Engineer: The surface this binder covers takes in a proline-rich loop, a largely nonpolar helix face and a neighbouring strand. It belongs to a YCII-related domain-containing protein from the Terrabacteria group.

The target sequence is: MQYMVYDPHFNPEQGPPPDPETMQEMGKFIAEAAQAGILVATGALEPKATRLRRINGKFTVTEEPFIELKELMGGWAVIQTGSLEEAVEWCKRFRDIIGDGESEIVRTYGPEDFSFE

The starting design, a 66-residue minibinder with three helices, is: NFWGLFFAALYNVEANGLEGIKSALKALESYKEILEKYPDDKVARRMIKAIEYMQKYLREKQKERQ

The two are predicted to dock like this:
Amino acid sequence: MQYMVYDPHFNPEQGPPPDPETMQEMGKFIAEAAQAGILVATGALEPKATRLRRINGKFTVTEEPFIELKELMGGWAVIQTGSLEEAVEWCKRFRDIIGDGESEIVRTYGPEDFSFE
Amino acid sequence: NFWGLFFAALYNVEANGLEGIKSALKALESYKEILEKYPDDKVARRMIKAIEYMQKYLREKQKERQ
């Protein structure tokens, strides 16, 4: 099963600045997750977005301002696990490294989830 | 939180070694340039500070592997 994982709200007051020990611990965690084959994709969203709209057959293209995007997730991952419970355990280990906060874990459906047999 | 950004950068370093470090440094600089357009925003300033710490860490790792 695939889960999209991200922090739902940016909070700059949570946790200290990164330090070398935390960076090393995170590197070990990432290697372990990659070796277990659970990490499908990961990335970070820029704090700006292009919005395309089609209304009554007419297109508009606008840029979302930073002020509206700064409370959105900065980074994201897609993980492949056997259950939600397993996905939660991986996310707990991530939180143990970076400290207090929130992670949202959302089931995402891919093409393989839509079998018609 | 800013750790999602750093997770992606560290993943790239783990997967790609020295090329990953170069790529991560460039991506972090581009991200910082966007944030610098909002100099009076508290969130932008804190993120820039955090990015600069990460860039320092990656530059030190780059030197160790050269």
């Amino acid at each position: 099963m695939q889960y999209m994982v991200y922090d739902p709200h940016f909070n700059p007051e949570q946790g200290p600045p990164p330090d070398p020990e935390t960076m090393q611990e995170m590197g070990k965690f990432i290697a372990e997750a990659a070796q277990a084959g659970i990490l499908v994709a990961t990335g970070a969203l820029e704090p700006k977005a292009t919005r395309l709209r089609r209304i009554n057959g007419k297109f508009t293209v606008t840029e979302e301002p930073f002020i509206e995007l700064k409370e959105l997730m900065g980074g994201w991952a897609v993980i492949q696990t056997g259950s939600l419970e397993e996905a939660v355990e991986w996310c707990k280990r991530f939180r143990d490294i970076i400290g207090d906060g929130e992670s949202e874990i959302v089931r995402t459906y891919g093409p393989e989830d839509f079998s018609f047999e | 939180n800013f750790w999602g950004l750093f997770f992606a950068a560290l993943y790239n370093v783990e997967a790609n070694g020295l090329e990953g470090i170069k790529s991560a440094l460039k991506a972090l600089e581009s991200y910082k340039e966007i944030l610098e357009k909002y100099p009076d925003d508290k969130v932008a300033r804190r993120m820039i500070k955090a990015i600069e710490y990460m860039q320092k860490y990656l530059r030190e790792k780059q030197k160790e592997r050269q």

How are its variants compared?

Analyst: Each is set against the current lead, the best design so far. Structures and binding changes alike come from a prediction model and its scoring of the interface, not from lab measurements.

Engineer: What does F2→Y do, at the start of the binder's first helix?

Analyst: It ties with the starting design, so F2 stays. Phenylalanine rests against target F10, while tyrosine lies on target P18 and hydrogen-bonds to the P16 backbone, apparently an even trade.

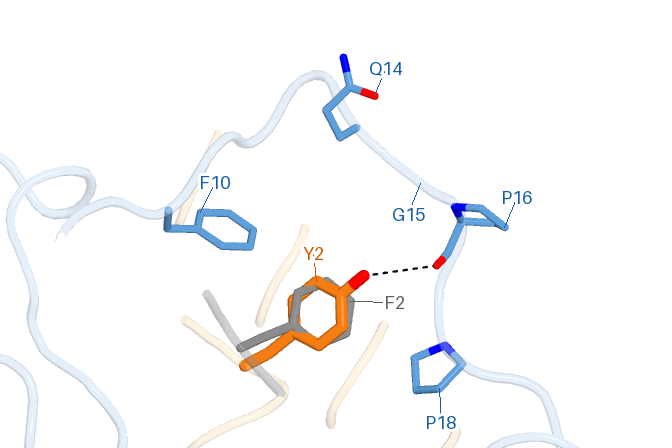
F2→Y near target F10, P16 and P18, with the old side chain gray, the new one orange and target residues blue. Dashes in these pictures mark polar contacts in a single prediction; the text goes by what most predictions agree on, which may be fewer bonds.

Engineer: And L5→V, a turn along that helix?

Analyst: The score is essentially unchanged. Leucine touches target A44, and the shorter valine keeps that contact while adding target G74. Either nonpolar side chain seems adequate.

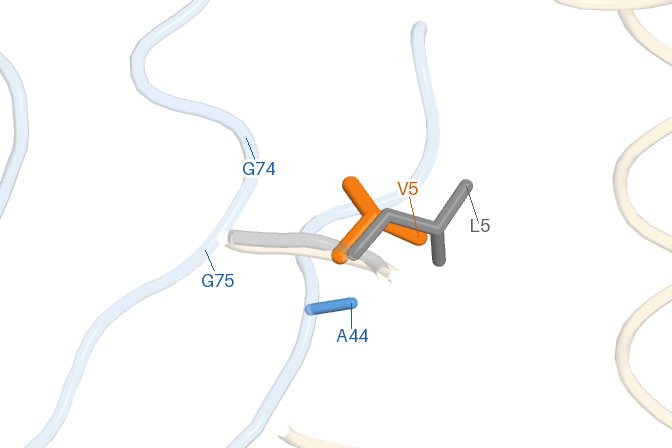
L5→V beside target A44, G74 and G75.

Engineer: What about R46→A in the third helix?

Analyst: It comes out level. Alanine keeps the contact with target P12 but gives up arginine's salt bridge to target E13, while binder N1 settles against target D7. That salt bridge appears dispensable.

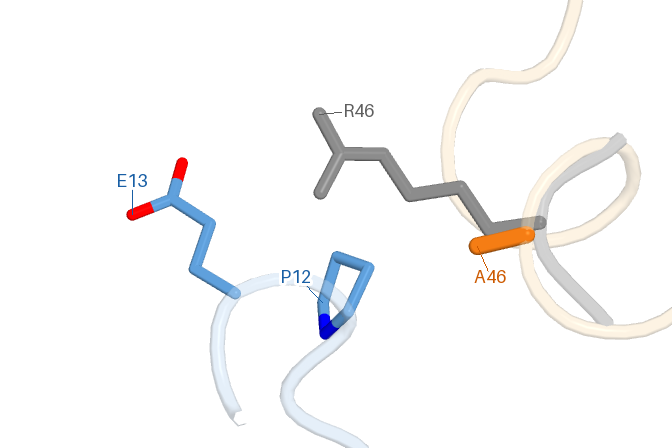
R46→A with target P12 and E13.

Engineer: How does F7→Y fare in the first helix?

Analyst: It is inferior by the score. Phenylalanine sits in a mostly hydrophobic pocket formed by target M26, F29, I30, L39, T42 and F94. The variant has no reliably predicted placement, so I can only infer that burying a hydroxyl there is costly.

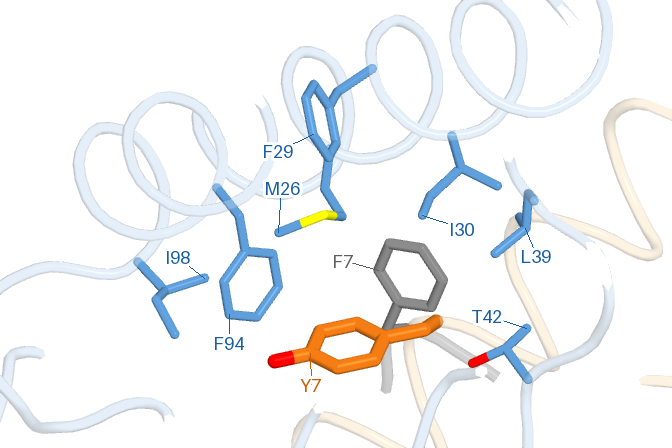
F7→Y among target M26, F29, I30, L39, T42 and F94.

Engineer: And I34→T, in the second helix?

Analyst: No real difference shows. Isoleucine lies against target E46 and P47. Threonine retains both, hydrogen-bonds to E46 and reaches target K48, while binder R46 loses its salt bridge. This spot seems to accept a small polar residue.

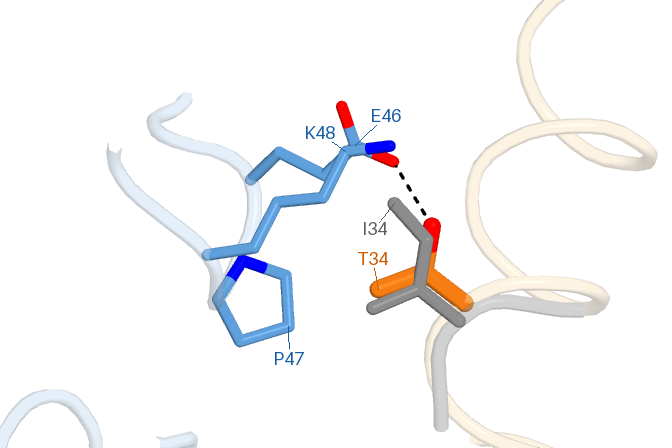
I34→T next to target E46, P47 and K48.

Engineer: Suppose F2→Y/L5→I/K61→G come together?

Analyst: They match the current lead. Tyrosine again trades target F10 for P18 and the P16 backbone, and isoleucine touches target A44 as leucine does. Binder position 61, in the third helix, has no consistent contact either way.

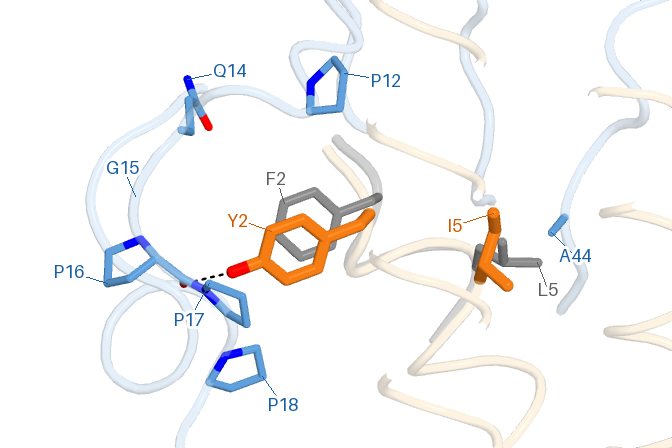
F2→Y and L5→I with target P16, P18 and A44.

Engineer: What happens with V43→A, in the third helix?

Analyst: The score holds steady. Alanine preserves valine's contacts with target F10 and P12 and adds target L69, suggesting that valine's extra bulk is unnecessary.

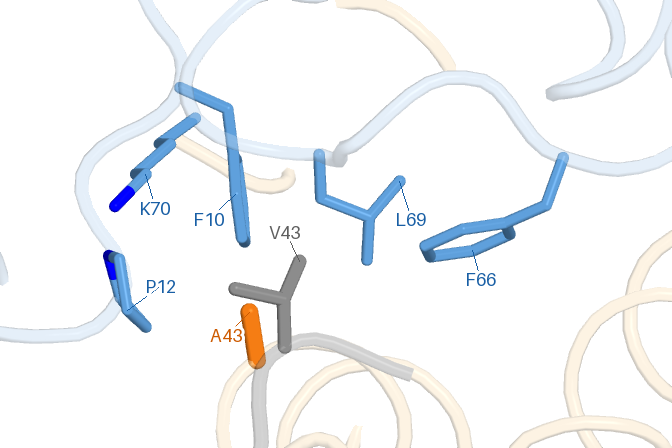
V43→A near target F10, P12 and L69.

Engineer: And F2→R/L10→Q/E14→L, all in the first helix?

Analyst: That variant is far inferior by the score. In the current lead, binder F2 touches target F10, binder L10 meets target M23 and M26, and binder E14 meets target I30 and A31. Afterwards the binder cannot be placed with confidence. Making two hydrophobic contacts polar is a plausible cause, but no single swap can be blamed.

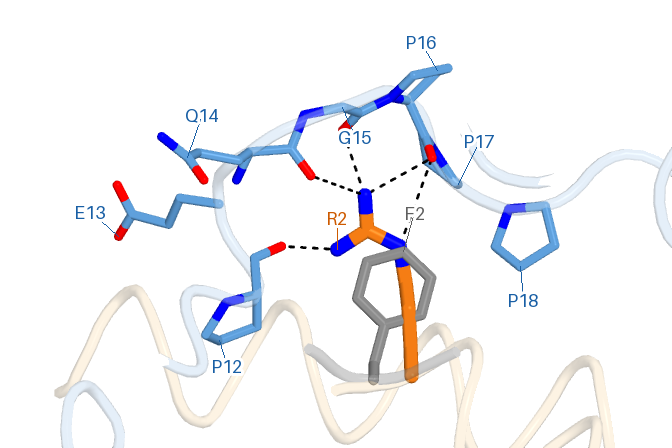
F2→R beside the target loop from P12 to P18.

Engineer: What does E14→D do alone?

Analyst: It scores about the same. Glutamate touches target I30 and A31, while the shorter aspartate keeps the charge and reaches only A31. Glutamate's contact with I30 probably contributes little.

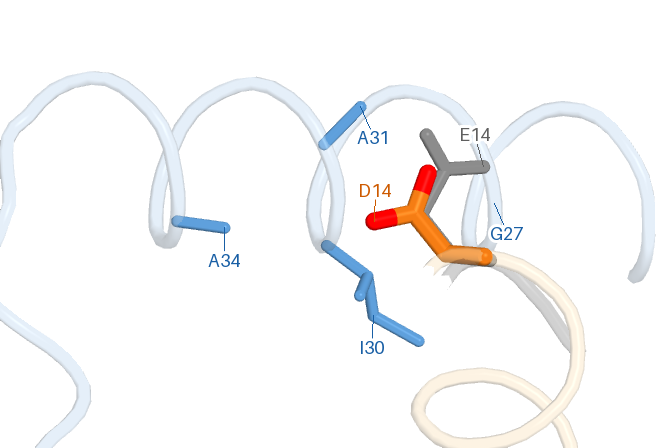
E14→D facing target G27, I30, A31 and A34.

Engineer: How about L35→F, in the second helix?

Analyst: It is a draw. Phenylalanine keeps leucine's contact with target P47 and extends to target F66, but the added aromatic contact brings no predicted advantage.

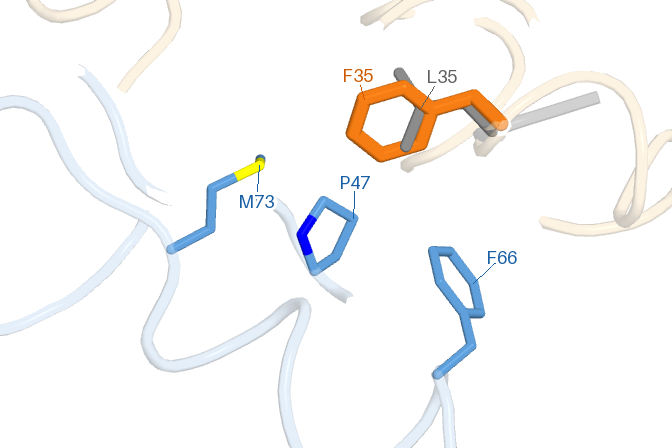
L35→F with target P47, F66 and M73.

Engineer: And W3→I/F7→N/I34→R?

Analyst: By the score, this combination is inferior, so the starting design remains the current lead. There, binder W3 spreads across target P18, T22, M23, M26 and I98, binder F7 fills its pocket, and binder I34 meets target E46 and P47. The variant's arrangement is uncertain. Removing two large rings probably costs hydrophobic burial, though the three effects cannot be separated.

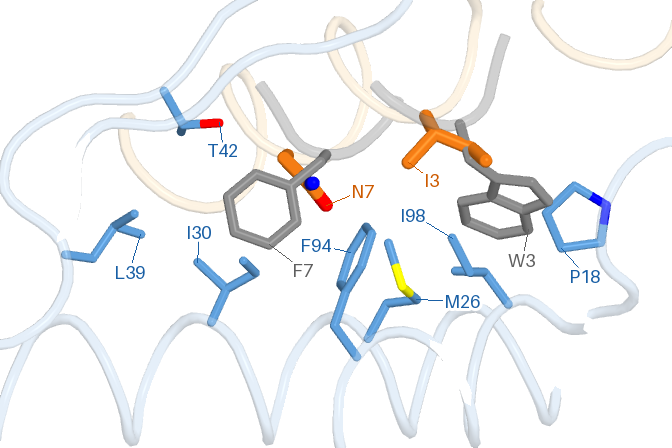
W3→I and F7→N among target P18, M26, I30, F94 and I98.

Engineer: What comes of E14→Y?

Analyst: It is superior by the score and becomes the current lead. Tyrosine keeps the contacts with target I30 and A31 and reaches A34 too. A broad ring plausibly suits this nonpolar stretch of helix better than the charged end of glutamate or aspartate.

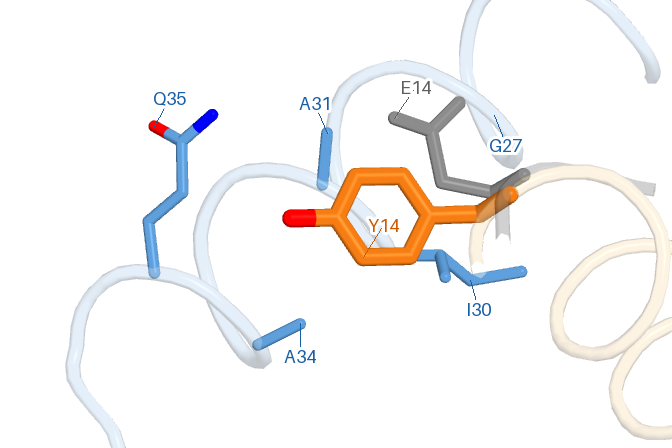
E14→Y along target I30, A31 and A34.

Engineer: With Y14 in place, how does L10→Y do, one turn away?

Analyst: The score rates it inferior, so leucine stays. In the current lead, leucine touches target M26 and I30, whereas tyrosine meets G27 and I30. Binder F6 shifts from target P18 to M26, binder L5 loses target A44, and binder Y14 loses target I30. The larger ring seems to disturb its neighbours' fit.

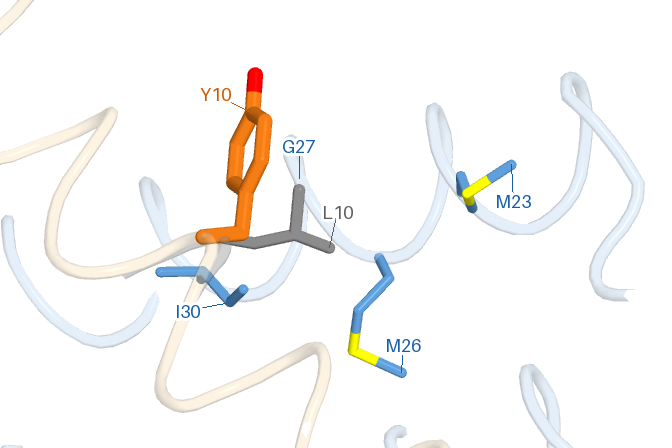
L10→Y against target M23, M26, G27 and I30.

Engineer: And A8→P, within the first helix?

Analyst: Proline is superior by the score and is carried forward with Y14. Alanine touches target G43, while proline covers both T42 and G43. Binder L10 gains target M23 and binder Y53 gains target P17, though binder L5 loses target A44. Proline often strains a helix, but here its compact ring may fit snugly against the target strand.

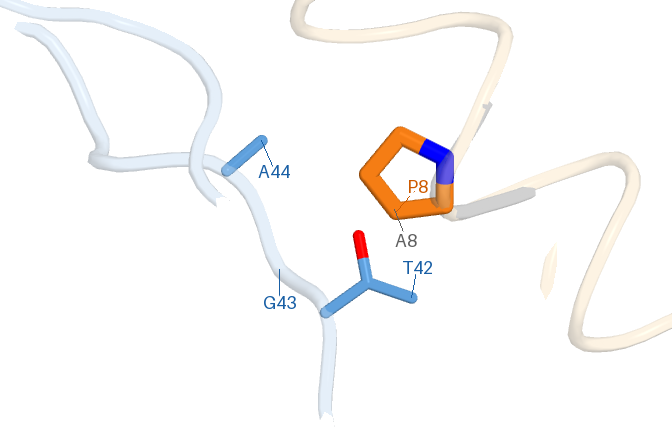
A8→P beside target T42, G43 and A44.

Engineer: What about G4→K in the same helix?

Analyst: It is inferior by a wide margin on the score. Glycine only grazes target G43, A44 and G75, and with lysine no dependable arrangement emerges. The helix probably passes too close to the target to admit a long, charged side chain.

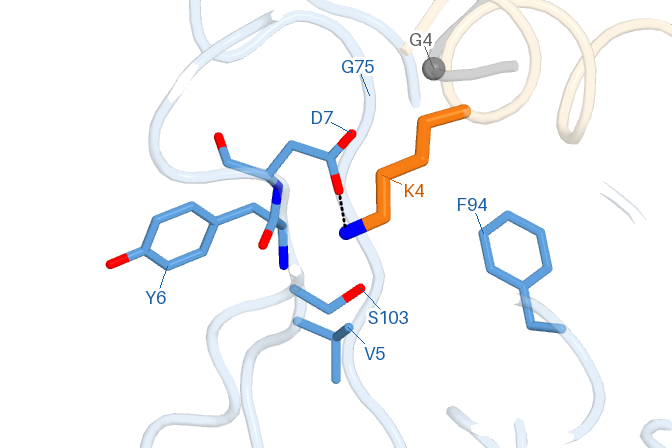
G4→K near target D7, G75 and F94.

Engineer: How does F2→Y/Y14→E/K37→E compare?

Analyst: It is inferior by the score and is dropped. Binder F2 now rests on target P12, while tyrosine only brushes that loop. Glutamate at 14 touches target G27 and I30 but gives up A31 and A34, and binder L10 loses target I30. In the second helix, E37 forms a salt bridge with target K48, where lysine has no lasting contact. Undoing the favourable Y14 is a likely cause, though this variant does not isolate it.

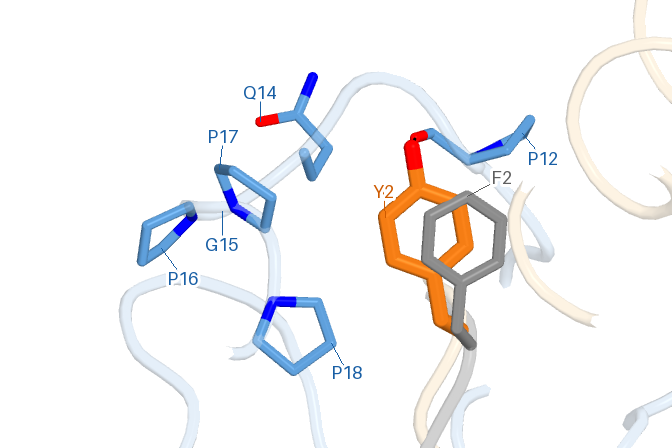
F2→Y with target P12, P17 and P18.

Engineer: And N1→S/K37→E/Y53→R?

Analyst: This set is superior by the score, and all three swaps join the current lead. At the binder's tip, serine keeps the hydrogen bond to target D7 but loses a backbone bond to target N11. Binder E37 again pairs with target K48. In the third helix, arginine keeps tyrosine's contact with target P17 while releasing P18 and its backbone hydrogen bond.

Elsewhere, binder F2, P8 and Y38 gain target P18, A44 and P65 respectively, while binder L10 loses target M23 and I30, and binder V43 loses target K70. Complementary charge may help, but the same bridge appears in the previous, inferior variant, and no swap earns the credit alone.

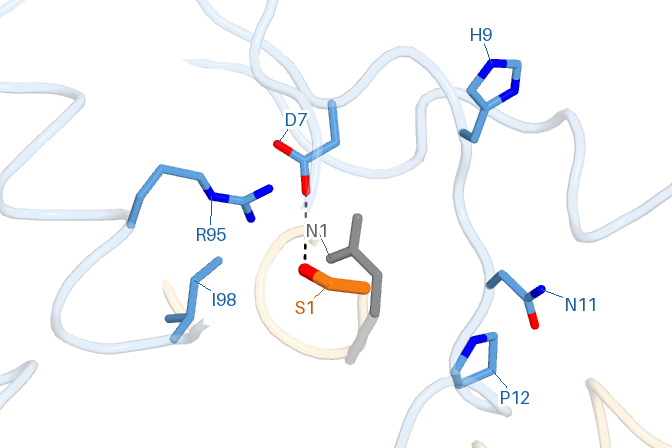
N1→S near target D7, H9 and N11.

Engineer: What does F2→Y/Y31→R/R53→L give?

Analyst: A design that is inferior by the score. Tyrosine at 2 keeps target P17 and P18 but loses P12. In the second helix, arginine at 31 retains the hydrogen bond to the target L45 backbone and the P47 contact, but lacks the ring's packing against L45 and E46. Leucine at 53 still touches target P17. Binder I34 also loses target E46, and binder V43 and R46 lose target E13. Thinner packing overall may explain the result.

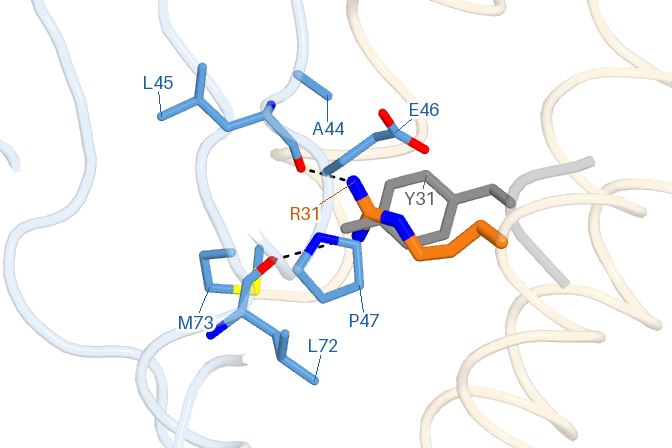
Y31→R beside target L45, E46 and P47.

Engineer: And A50→L, in the third helix?

Analyst: Leucine is inferior by the score, so alanine stays. Alanine just skims target P17, whereas leucine presses against P17 and P18. Binder F2 loses target P17 and gains F10, binder L10 gains target I30, and binder D41 and V43 lose target L69 and E13 respectively. The added bulk may crowd the loop.

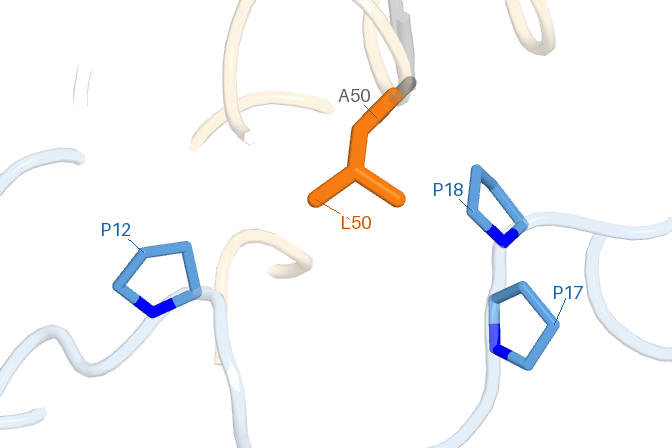
A50→L with target P12, P17 and P18.

Engineer: Which design stands highest overall?

Analyst: The one carrying N1→S/A8→P/E14→Y/K37→E/Y53→R. It is far superior to the start by the score, and its interface is predicted with confidence.

Its sequence is: SFWGLFFPALYNVYANGLEGIKSALKALESYKEILEEYPDDKVARRMIKAIERMQKYLREKQKERQ

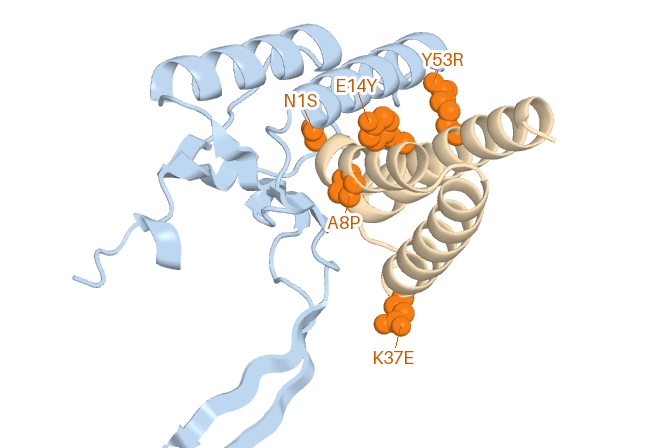
The whole final complex, with the target pale blue, the binder pale orange and side chains that differ from the start as orange spheres.

Engineer: So what does this target want from a binder?

Analyst: The predictions favor a hydrophobic first helix. Binder W3 lies against target P18, M23 and M26, F7 fills the pocket lined by target F29 and F94, and L10 touches target M26. Binder Y11 and Y14 flank target I30, with tyrosine preferred over an acid at 14. Facing the target strand, they favor glycine at binder position 4 and proline at 8.

Around that core, the best design has S1 bonding to target D7, Y31 lying along target L45 to P47, E37 opposite target K48 and R53 on target P17, although their separate contributions are unresolved. Binder positions 5, 34, 35, 43 and 46 tolerate the single swaps tried, as does position 2 with tyrosine, so an extra contact need not improve predicted binding.

The predictions argue against a hydroxyl on binder F7, a long charged residue at 4, added bulk at 10 or 50, and combinations that strip aromatic and nonpolar side chains from the first helix.